Researcher: The target is a RelE/ParE family toxin from a Betaproteobacteria bacterium: MTRRVILRERAQNDLRSAFEWYESQRRGLGEAFLAAVGERLESIAAFPNANPVIWREMRRAIVSRFPYLVFYIPKAERIDVLAVLHHARNPADWPSR

The starting antibody Fv is: VH: QVQLVQSGAEVKKPGSSVKVSCKASGGTINLLVISWVRQAPGQGLEWMGWIIPIDGKTNYAQKFQGRVIITADESSNTAYMELNSLKSEDTAVYYCAKDWVYLFLDPSYPNSGALRIWGQGTMVTVSS VL: DIVLTQTPLSLPVSLGDQASISCRSSQSVAEYRGYYLLHWYLQKPGQSPKLLIYKADLRYSGVPDRFSGSGSGTDFTLKISRVEAEDLGVYFCSQATNSGIVTFGAGTKLELK

Computed backbone of the complex, before any changes:
């Protein structure tokens, strides 16, 4: 019963921007980042309810070795990935500061 | 990590067909590019084709065009390779292997062709 | 169709030697964002191939740093700084075109003298 993973346009742009930034820091670092995101997406597809809910049905998963978070909603027949954001820039974590 | 487990060895007669399965576990095939590669005894590696299960796109090596059909079933998390009109020269170990789908990250760059994880292989013997 | 020519086809070594394997392409290997789509695999006896180096010079996860890849255009090299027993087997290069067509080199057998 493996659900299809769909990256929404915003999540695709997040990944592209992060990839380009990591590549500008060191050749190959963007590739490592995409690999780590891929591993997380595989884990999300296998265990969609393992990560904590942070708002309604939206869940948040940590990208291994990188300070990024994957935001997603598991639906009946698919998993929607809404955003991939740097931990320090999450607007939800900012309101008291 | 996704693992690829293939169906068991087969013995076939010339002129028949074989369908080898490749089941993903620990992840979903719709995030992958699944390639099929064969290796005749004592020989090198020969790429047959790939499928991108998320949209069903396939690409076949010219040598196998018209004889090979690669499919995927997302509900069973399994890819298949069917080779028709078998000949003795088709005796080989058949591997499935995967890479990441980059298509949803960059539509002009669907995959790198780097086969990161390989199945255990399926021996297909074609003999009279 | 792109042909990859590996040299040598057989490379006898002693443990601790440096080893170097060449992969030459009949045409310039496709590039994407400054990466050549050329990859290296090791197949140990009785095993499936395993990825070592991808996009010419990137080490795959878990691959020791004694393995390195280099090259550009049509000429690519895999180097092993100090050969260990677990490095013995057949090494293959591969390339992918922009349209996704994959070809393999014929292989280089790394074996003990």
């Amino acid at each position: 019963m493996t659900r299809r993973v769909i990256l929404r346009e915003r999540a695709q742009n997040d990944l592209r921007s992060a990839f380009e930034w990591y590549e500008s820091q060191r050749r190959g670092l963007g590739e490592a980042f995409l690999a780590a995101v891929g591993e997380r997406l595989e884990s999300i597809a296998a265990f969609p309810n393992a990560n904590p809910v942070i708002w309604r049905e939206m869940r948040r998963a940590i990208v291994s070795r990188f300070p990024y978070l994957v935001f997603y909603i598991p639906k009946a027949e698919r998993i929607d990935v809404l955003a991939v954001l740097h931990h320090a820039r999450n607007p939800a974590d900012w309101p008291s500061r | 990590q996704v693992q690829l487990v293939q169906s068991g060895a087969e013995v076939k007669k010339p002129g028949s067909s074989v369908k080898v399965s490749c089941k993903a576990s620990g992840g979903t095939i719709n995030l992958l590019v699944i390639s099929w590669v064969r290796q005749a005894p004592g020989q090198g590696l020969e790429w047959m084709g790939w499928i991108i299960p998320i949209d069903g796109k396939t690409n076949y090596a010219q040598k196998f065009q018209g004889r090979v059909i690669i499919t995927a079933d997302e509900s069973s998390n399994t890819a298949y390779m069917e080779l028709n009109s078998l000949k003795s020269e088709d005796t080989a170990v058949y591997y499935c292997a995967k890479d990441w789908v980059y298509l949803f990250l960059d539509p002009s760059y669907p995959n790198s062709g780097a086969l990161r994880i390989w199945g255990q292989g399926t021996m297909v013997t074609v003999s009279s | 169709d792109i042909v990859l020519t590996q040299t040598p086809l057989s490379l006898p070594v002693s443990l601790g030697d440096q080893a170097s394997i060449s992969c030459r392409s009949s045409q310039s290997v496709a590039e994407y964002r400054g990466y050549y789509l050329l990859h290296w695999y090791l197949q140990k006896p009785g095993q499936s191939p395993k990825l070592l180096i991808y996009k010419a010079d990137l080490r795959y996860s878990g691959v020791p740093d004694r393995f390195s890849g280099s090259g550009s255009g049509t000429d690519f090299t895999l180097k092993i700084s100090r050969v260990e027993a677990e490095d013995l087997g057949v090494y293959f290069c591969s390339q992918a075109t922009n349209s996704g067509i994959v070809t393999f080199g014929a292989g280089t057998k790394l074996e003990l003298k």

Where does it sit?

Modeller: Across target helices bearing Arg16, Glu23, Glu31 and Glu42, a strand containing Val5 and Leu7, and loop residues Arg4 and Arg27. Numbering is sequential along each chain, not by an antibody scheme. All structures and binding effects are computed estimates that experiments would have to confirm.

Researcher: What does heavy-chain Leu31Glu + Leu105Val + Asp106Glu with light-chain Leu58Arg do?

Modeller: Predicted binding is weaker, with no reliable pose. In the baseline, heavy-chain Leu31 rests against target Val5, Leu41 and Glu42. A glutamate there may be repelled, though the other replacements could also contribute.

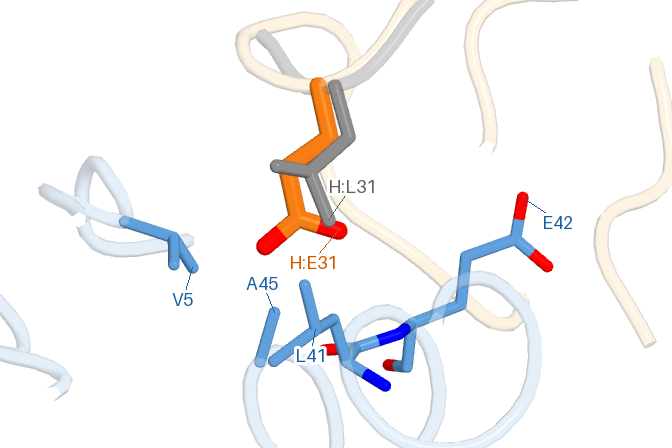
Heavy-chain Leu31Glu overlaid on the baseline pose near target Val5, Leu41 and Glu42, with the old side chain gray, the new orange and the target blue. These views use one predicted model apiece and draw its polar contacts as dashes; the text follows the consensus of the predictions, so the two can differ.

Researcher: And heavy-chain Leu31Ile + Tyr102Lys + Phe104Ile with light-chain Tyr35Phe?

Modeller: This is expected to be a weaker binder, and its placement is uncertain. Light-chain Tyr35 hydrogen-bonds to target Glu23 and the Gly28 backbone. Phenylalanine lacks that hydroxyl, one possible cost among several.

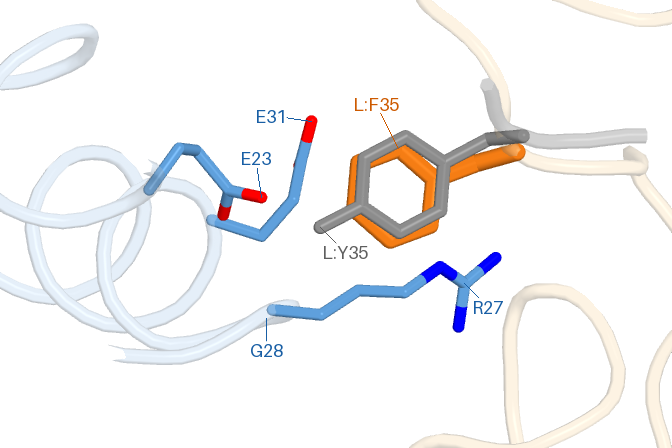
Light-chain Tyr35Phe with target Glu23, Arg27, Gly28 and Glu31.

Researcher: What about heavy-chain Leu105Lys + Pro107Asn with light-chain Tyr54Leu + Asp57Pro?

Modeller: Predicted binding weakens, and no clear pose emerges. Lysine puts a charge where heavy-chain Leu105 meets hydrophobic target Leu15 and Leu34, while proline cannot keep light-chain Asp57's salt bridge to target Arg27. Either could matter.

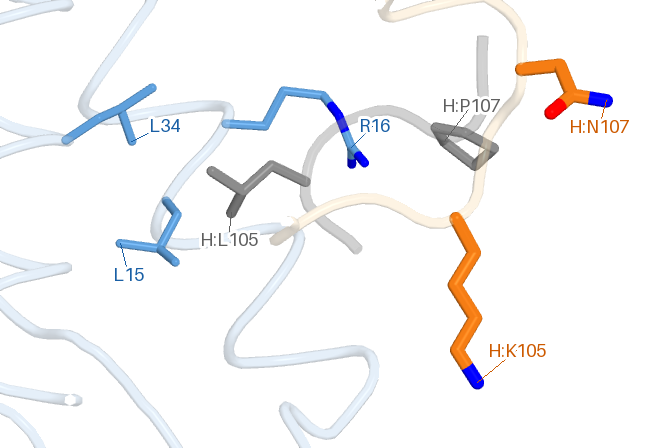
Heavy-chain Leu105Lys + Pro107Asn overlaid on the baseline pose near target Leu15, Arg16 and Leu34.

Researcher: Heavy-chain Trp100Tyr + Tyr102Arg + Phe104Leu with light-chain Tyr35Ala?

Modeller: The mutant is expected to be a weaker binder, without a dependable pose. Heavy-chain Trp100 covers target Gly38 and Glu42, and Phe104 touches target Leu7. Shrinking both, along with light-chain Tyr35, plausibly sacrifices packing.

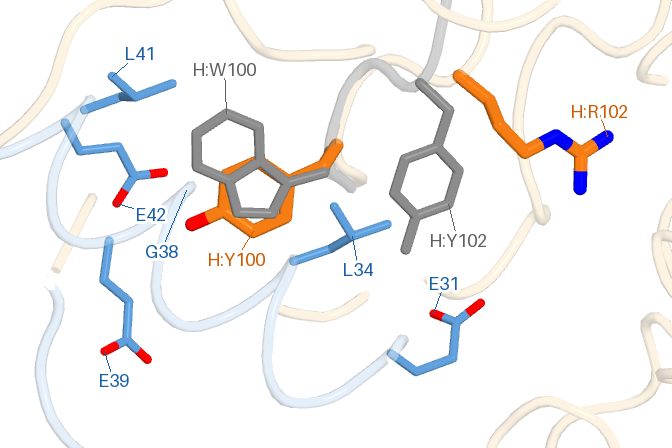
Heavy-chain Trp100Tyr + Tyr102Arg overlaid on the baseline pose near target Glu31, Leu34, Gly38 and Glu42.

Researcher: How does heavy-chain Leu105Gly with light-chain Leu58Tyr fare?

Modeller: Predicted binding is weaker, and the pose is unresolved. Glycine leaves no side chain for target Leu15 and Leu34. Tyrosine may also be too bulky where light-chain Leu58 meets target Gly28 and Glu31.

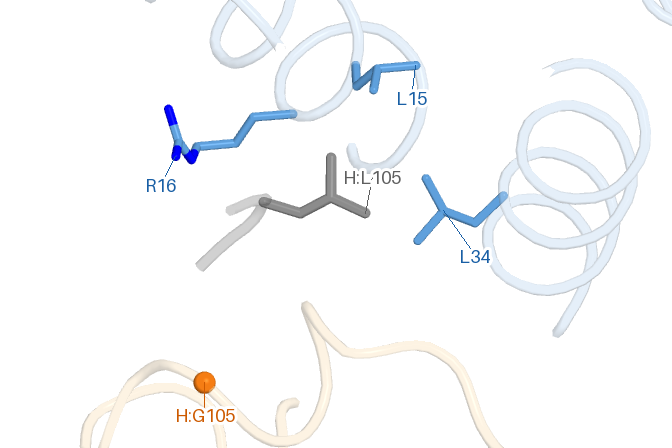
Heavy-chain Leu105Gly overlaid on the baseline pose near target Leu15, Arg16 and Leu34.

Researcher: Next, heavy-chain Asn30Lys with light-chain Tyr35Trp?

Modeller: It is expected to be a weaker binder, with uncertain geometry. Heavy-chain Asn30 grazes target Arg3 and Arg4, which could repel lysine. Tryptophan, meanwhile, is unlikely to reproduce both of the tyrosine's hydrogen bonds.

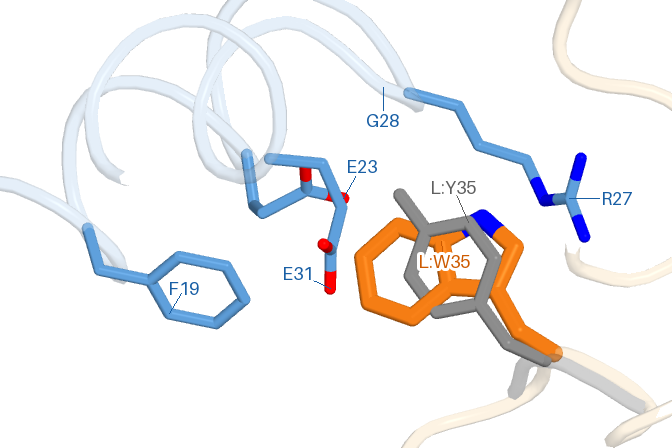
Light-chain Tyr35Trp overlaid on the baseline pose near target Glu23, Arg27, Gly28 and Glu31.

Researcher: And light-chain Asp57Gln alone?

Modeller: Predicted binding is weaker, with no trustworthy placement. Neutral glutamine cannot form aspartate's salt bridge with target Arg27. Since nothing else changes, this suggests the charge pair matters.

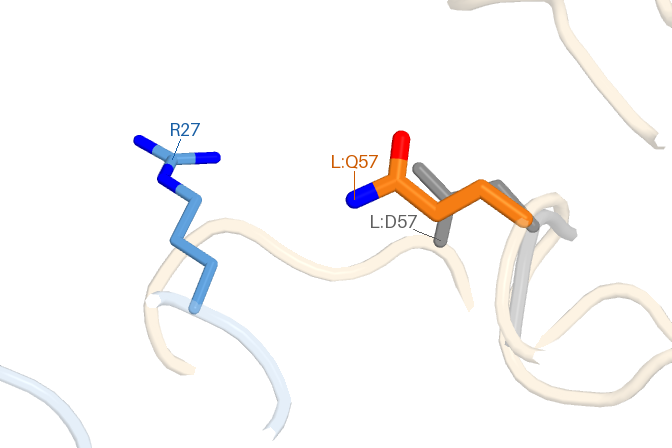
Light-chain Asp57Gln with target Arg27.

Researcher: What of heavy-chain Asn30Pro + Tyr102Phe with light-chain Tyr54Asp + Leu58Phe?

Modeller: That is expected to be a weaker binder, lacking a settled pose. Heavy-chain Tyr102 loses the hydroxyl that bonds to target Glu31, but proline could also distort its loop, and phenylalanine could crowd target Gly28. The effects cannot be separated.

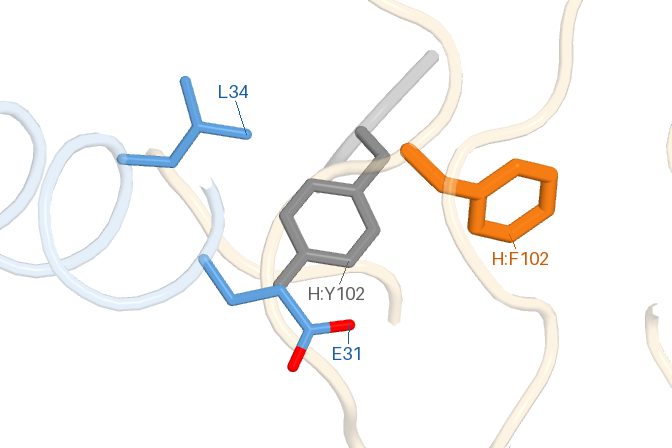
Heavy-chain Tyr102Phe with target Glu31 and Leu34.

Researcher: Heavy-chain Leu31Gln + Ile54Val + Phe104Ile + Leu105Gln?

Modeller: Predicted binding is probably weaker, and the placement is unclear. Both leucines become polar, which may suit the hydrophobic patches at target Val5 and Leu15 poorly.

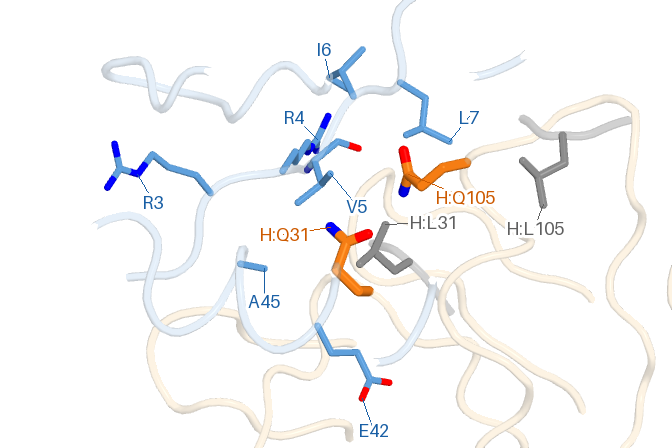
Heavy-chain Leu31Gln + Leu105Gln with target residues including Val5, Leu7 and Glu42.

Researcher: How about light-chain Tyr54Ile + Asp57Met?

Modeller: Predicted binding comes out weaker, with no firm pose. Light-chain Tyr54 only brushes target Glu31, so the likelier cause is removing the acid that pairs with target Arg27, as the glutamine mutant suggests.

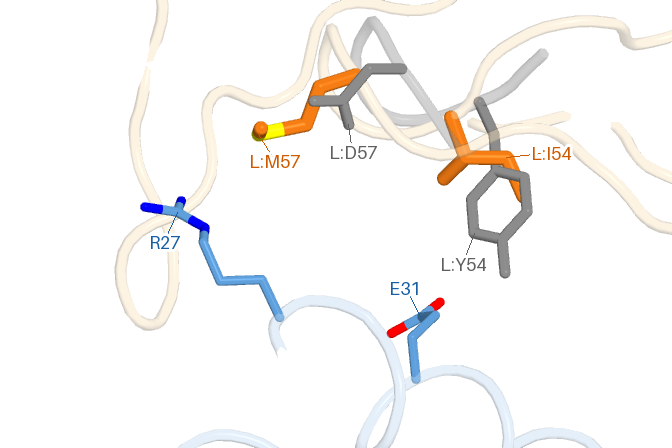
Light-chain Tyr54Ile + Asp57Met with target Arg27 and Glu31.

Researcher: And light-chain Gly34Glu + Tyr54Asp?

Modeller: Predicted binding is about the same, so the baseline stays. Light-chain position 34 loses its backbone hydrogen bond to target Arg27, and Asp54 sits near the like-charged target Glu31. New packing elsewhere, including heavy-chain Phe104 against target Gln12, may compensate.

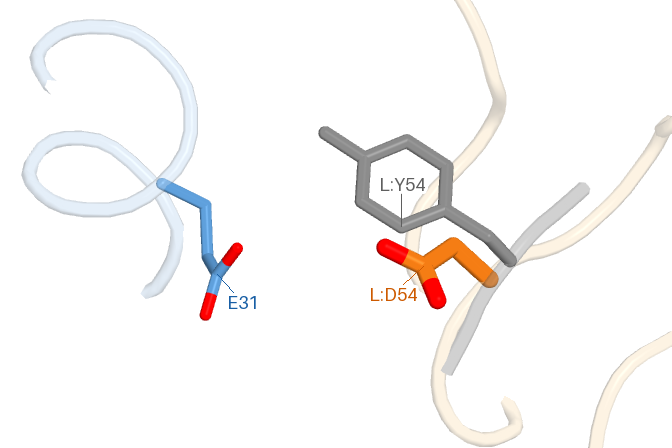
Light-chain Tyr54Asp with target Glu31.

Researcher: What happens with heavy-chain Ile54Gly + Phe104Tyr?

Modeller: This is expected to be a stronger binder and becomes the baseline. Glycine gives up packing against target Arg4 but keeps the backbone hydrogen bond, which needs no side chain. Tyrosine retains target Leu7 and also reaches Gln12, a polar neighbour that may suit its hydroxyl. Neither replacement can take sole credit.

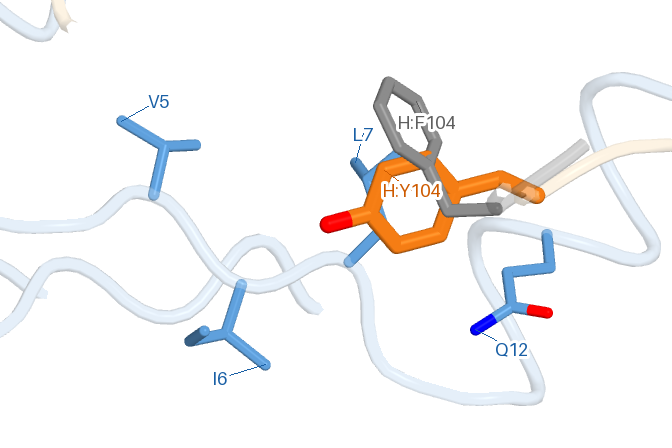
Heavy-chain Phe104Tyr with target Val5, Ile6, Leu7 and Gln12.

Researcher: Then heavy-chain Ile29Leu + Leu32Trp + Leu103Asn + Ser108Asp?

Modeller: Predicted binding is stronger, and all four carry forward. Heavy-chain Leu32 hardly reaches target Glu42, whereas tryptophan lies against it and hydrogen-bonds to it, as its indole NH allows. The other three make no steady target contact, so tryptophan is the plausible, though unisolated, contributor.

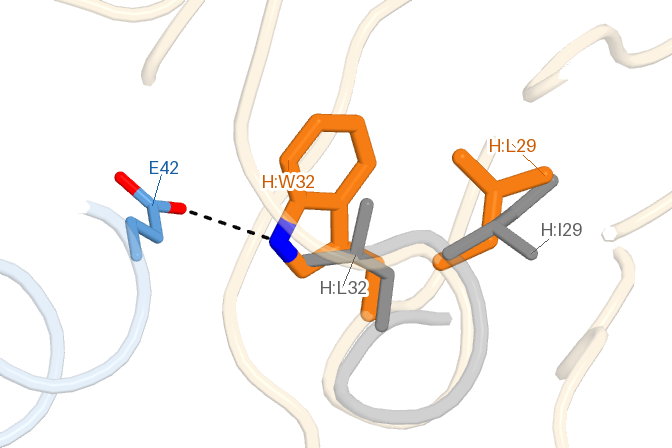
Heavy-chain Ile29Leu + Leu32Trp with target Glu42.

Researcher: Heavy-chain Ala114Leu by itself?

Modeller: The mutant is expected to be a stronger binder, making it the new baseline. Neither side chain steadily touches the target. Light-chain Leu58 gains packing on target Gly28, so the effect may be indirect, but the contacts do not really explain it.

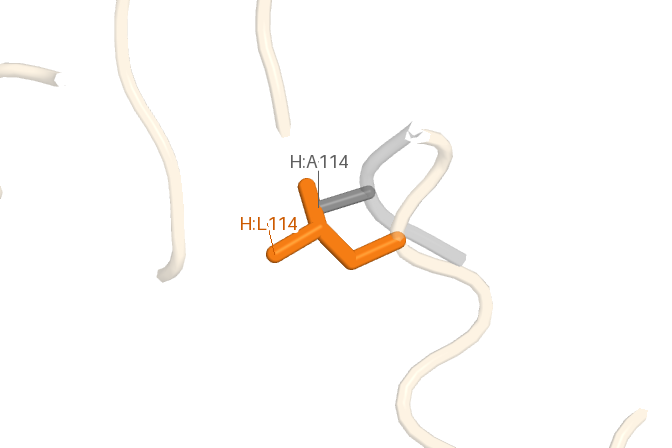
Heavy-chain Ala114Leu, with no target residue close enough to draw.

Researcher: What about heavy-chain Tyr102Gln with light-chain Glu31Ile?

Modeller: Predicted binding strengthens, and both are kept. Heavy-chain Tyr102, which packs on target Leu34 in this baseline, becomes a glutamine that just grazes it. Light-chain position 31 has no steady contact either way. Light-chain Tyr35 gains packing on target Glu31, while heavy-chain Leu105 loses its backbone hydrogen bond to target Arg16. That exchange offers no clear explanation.

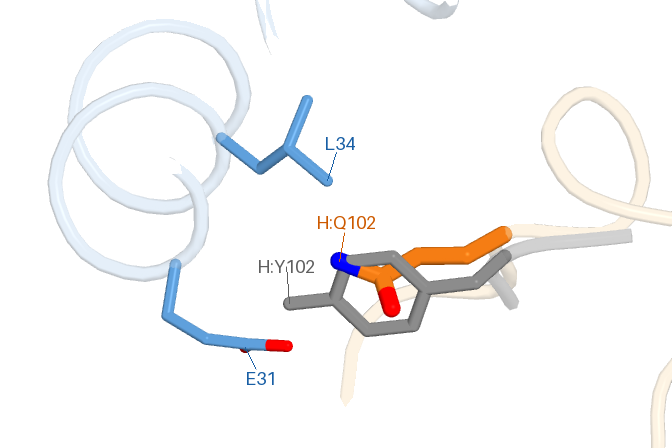
Heavy-chain Tyr102Gln with target Glu31 and Leu34.

Researcher: And heavy-chain Leu31Pro?

Modeller: Predicted binding is far weaker. Proline loses the leucine's contacts with target Val5, Leu41 and Glu42. Heavy-chain Thr28 and Trp100 also lose hydrogen bonds, to the target Arg3 backbone and Glu42 respectively. New contacts at target Leu15 and Arg16 do not compensate. Leucine appears to anchor this region, and proline may additionally reshape the loop.

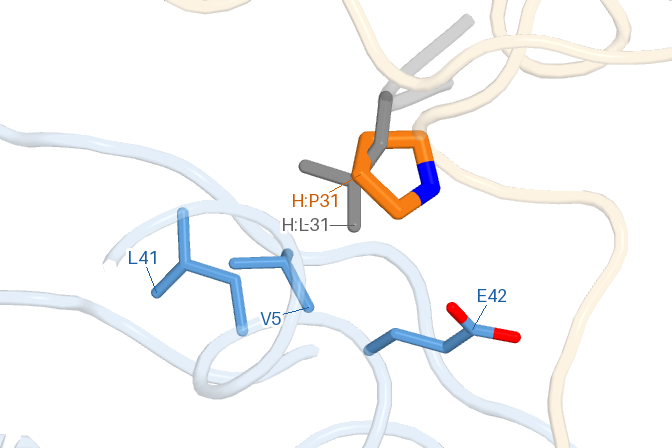
Heavy-chain Leu31Pro with target Val5, Leu41 and Glu42.

Researcher: Which design is best overall?

Modeller: The one carrying heavy-chain Ile29Leu + Leu32Trp + Ile54Gly + Tyr102Gln + Leu103Asn + Phe104Tyr + Ser108Asp + Ala114Leu with light-chain Glu31Ile. Its predicted binding is far stronger than the starting design's, with a confidently modelled interface.

Its sequence is: VH: QVQLVQSGAEVKKPGSSVKVSCKASGGTLNLWVISWVRQAPGQGLEWMGWIIPGDGKTNYAQKFQGRVIITADESSNTAYMELNSLKSEDTAVYYCAKDWVQNYLDPDYPNSGLLRIWGQGTMVTVSS VL: DIVLTQTPLSLPVSLGDQASISCRSSQSVAIYRGYYLLHWYLQKPGQSPKLLIYKADLRYSGVPDRFSGSGSGTDFTLKISRVEAEDLGVYFCSQATNSGIVTFGAGTKLELK

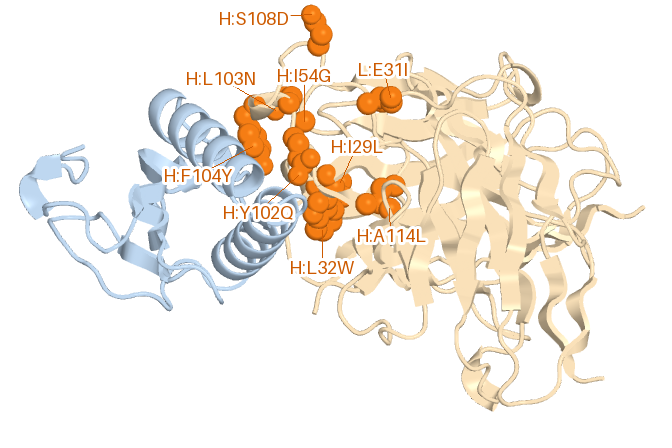
The final complex, with the target pale blue, the binder pale orange and side chains that differ from the start as orange spheres.

Researcher: So what does this target want from a binder?

Modeller: The predictions favor hydrophobic anchors bordered by matched polar groups. On the heavy chain, Leu31 fills the patch at target Val5 and Leu41, while Tyr104 and Leu105 cover target Leu7, Leu15, Phe19 and Leu34. Trp32 and Trp100 hydrogen-bond to target Glu42, and Lys98 pairs with its charge. Position 54 can meet target Arg4 through backbone alone.

On the light chain, they favor an acid at 57 for target Arg27, Tyr35 for target Glu23 and Gly28, and the basic Arg33 and Lys55 for target Glu20 and Glu31 respectively.

The clearest things to avoid are proline at heavy-chain 31 and neutralizing light-chain Asp57. Polar or smaller replacements for the leucine anchors, and any replacement of light-chain Tyr35, also look unfavorable, though that evidence comes from combined mutants.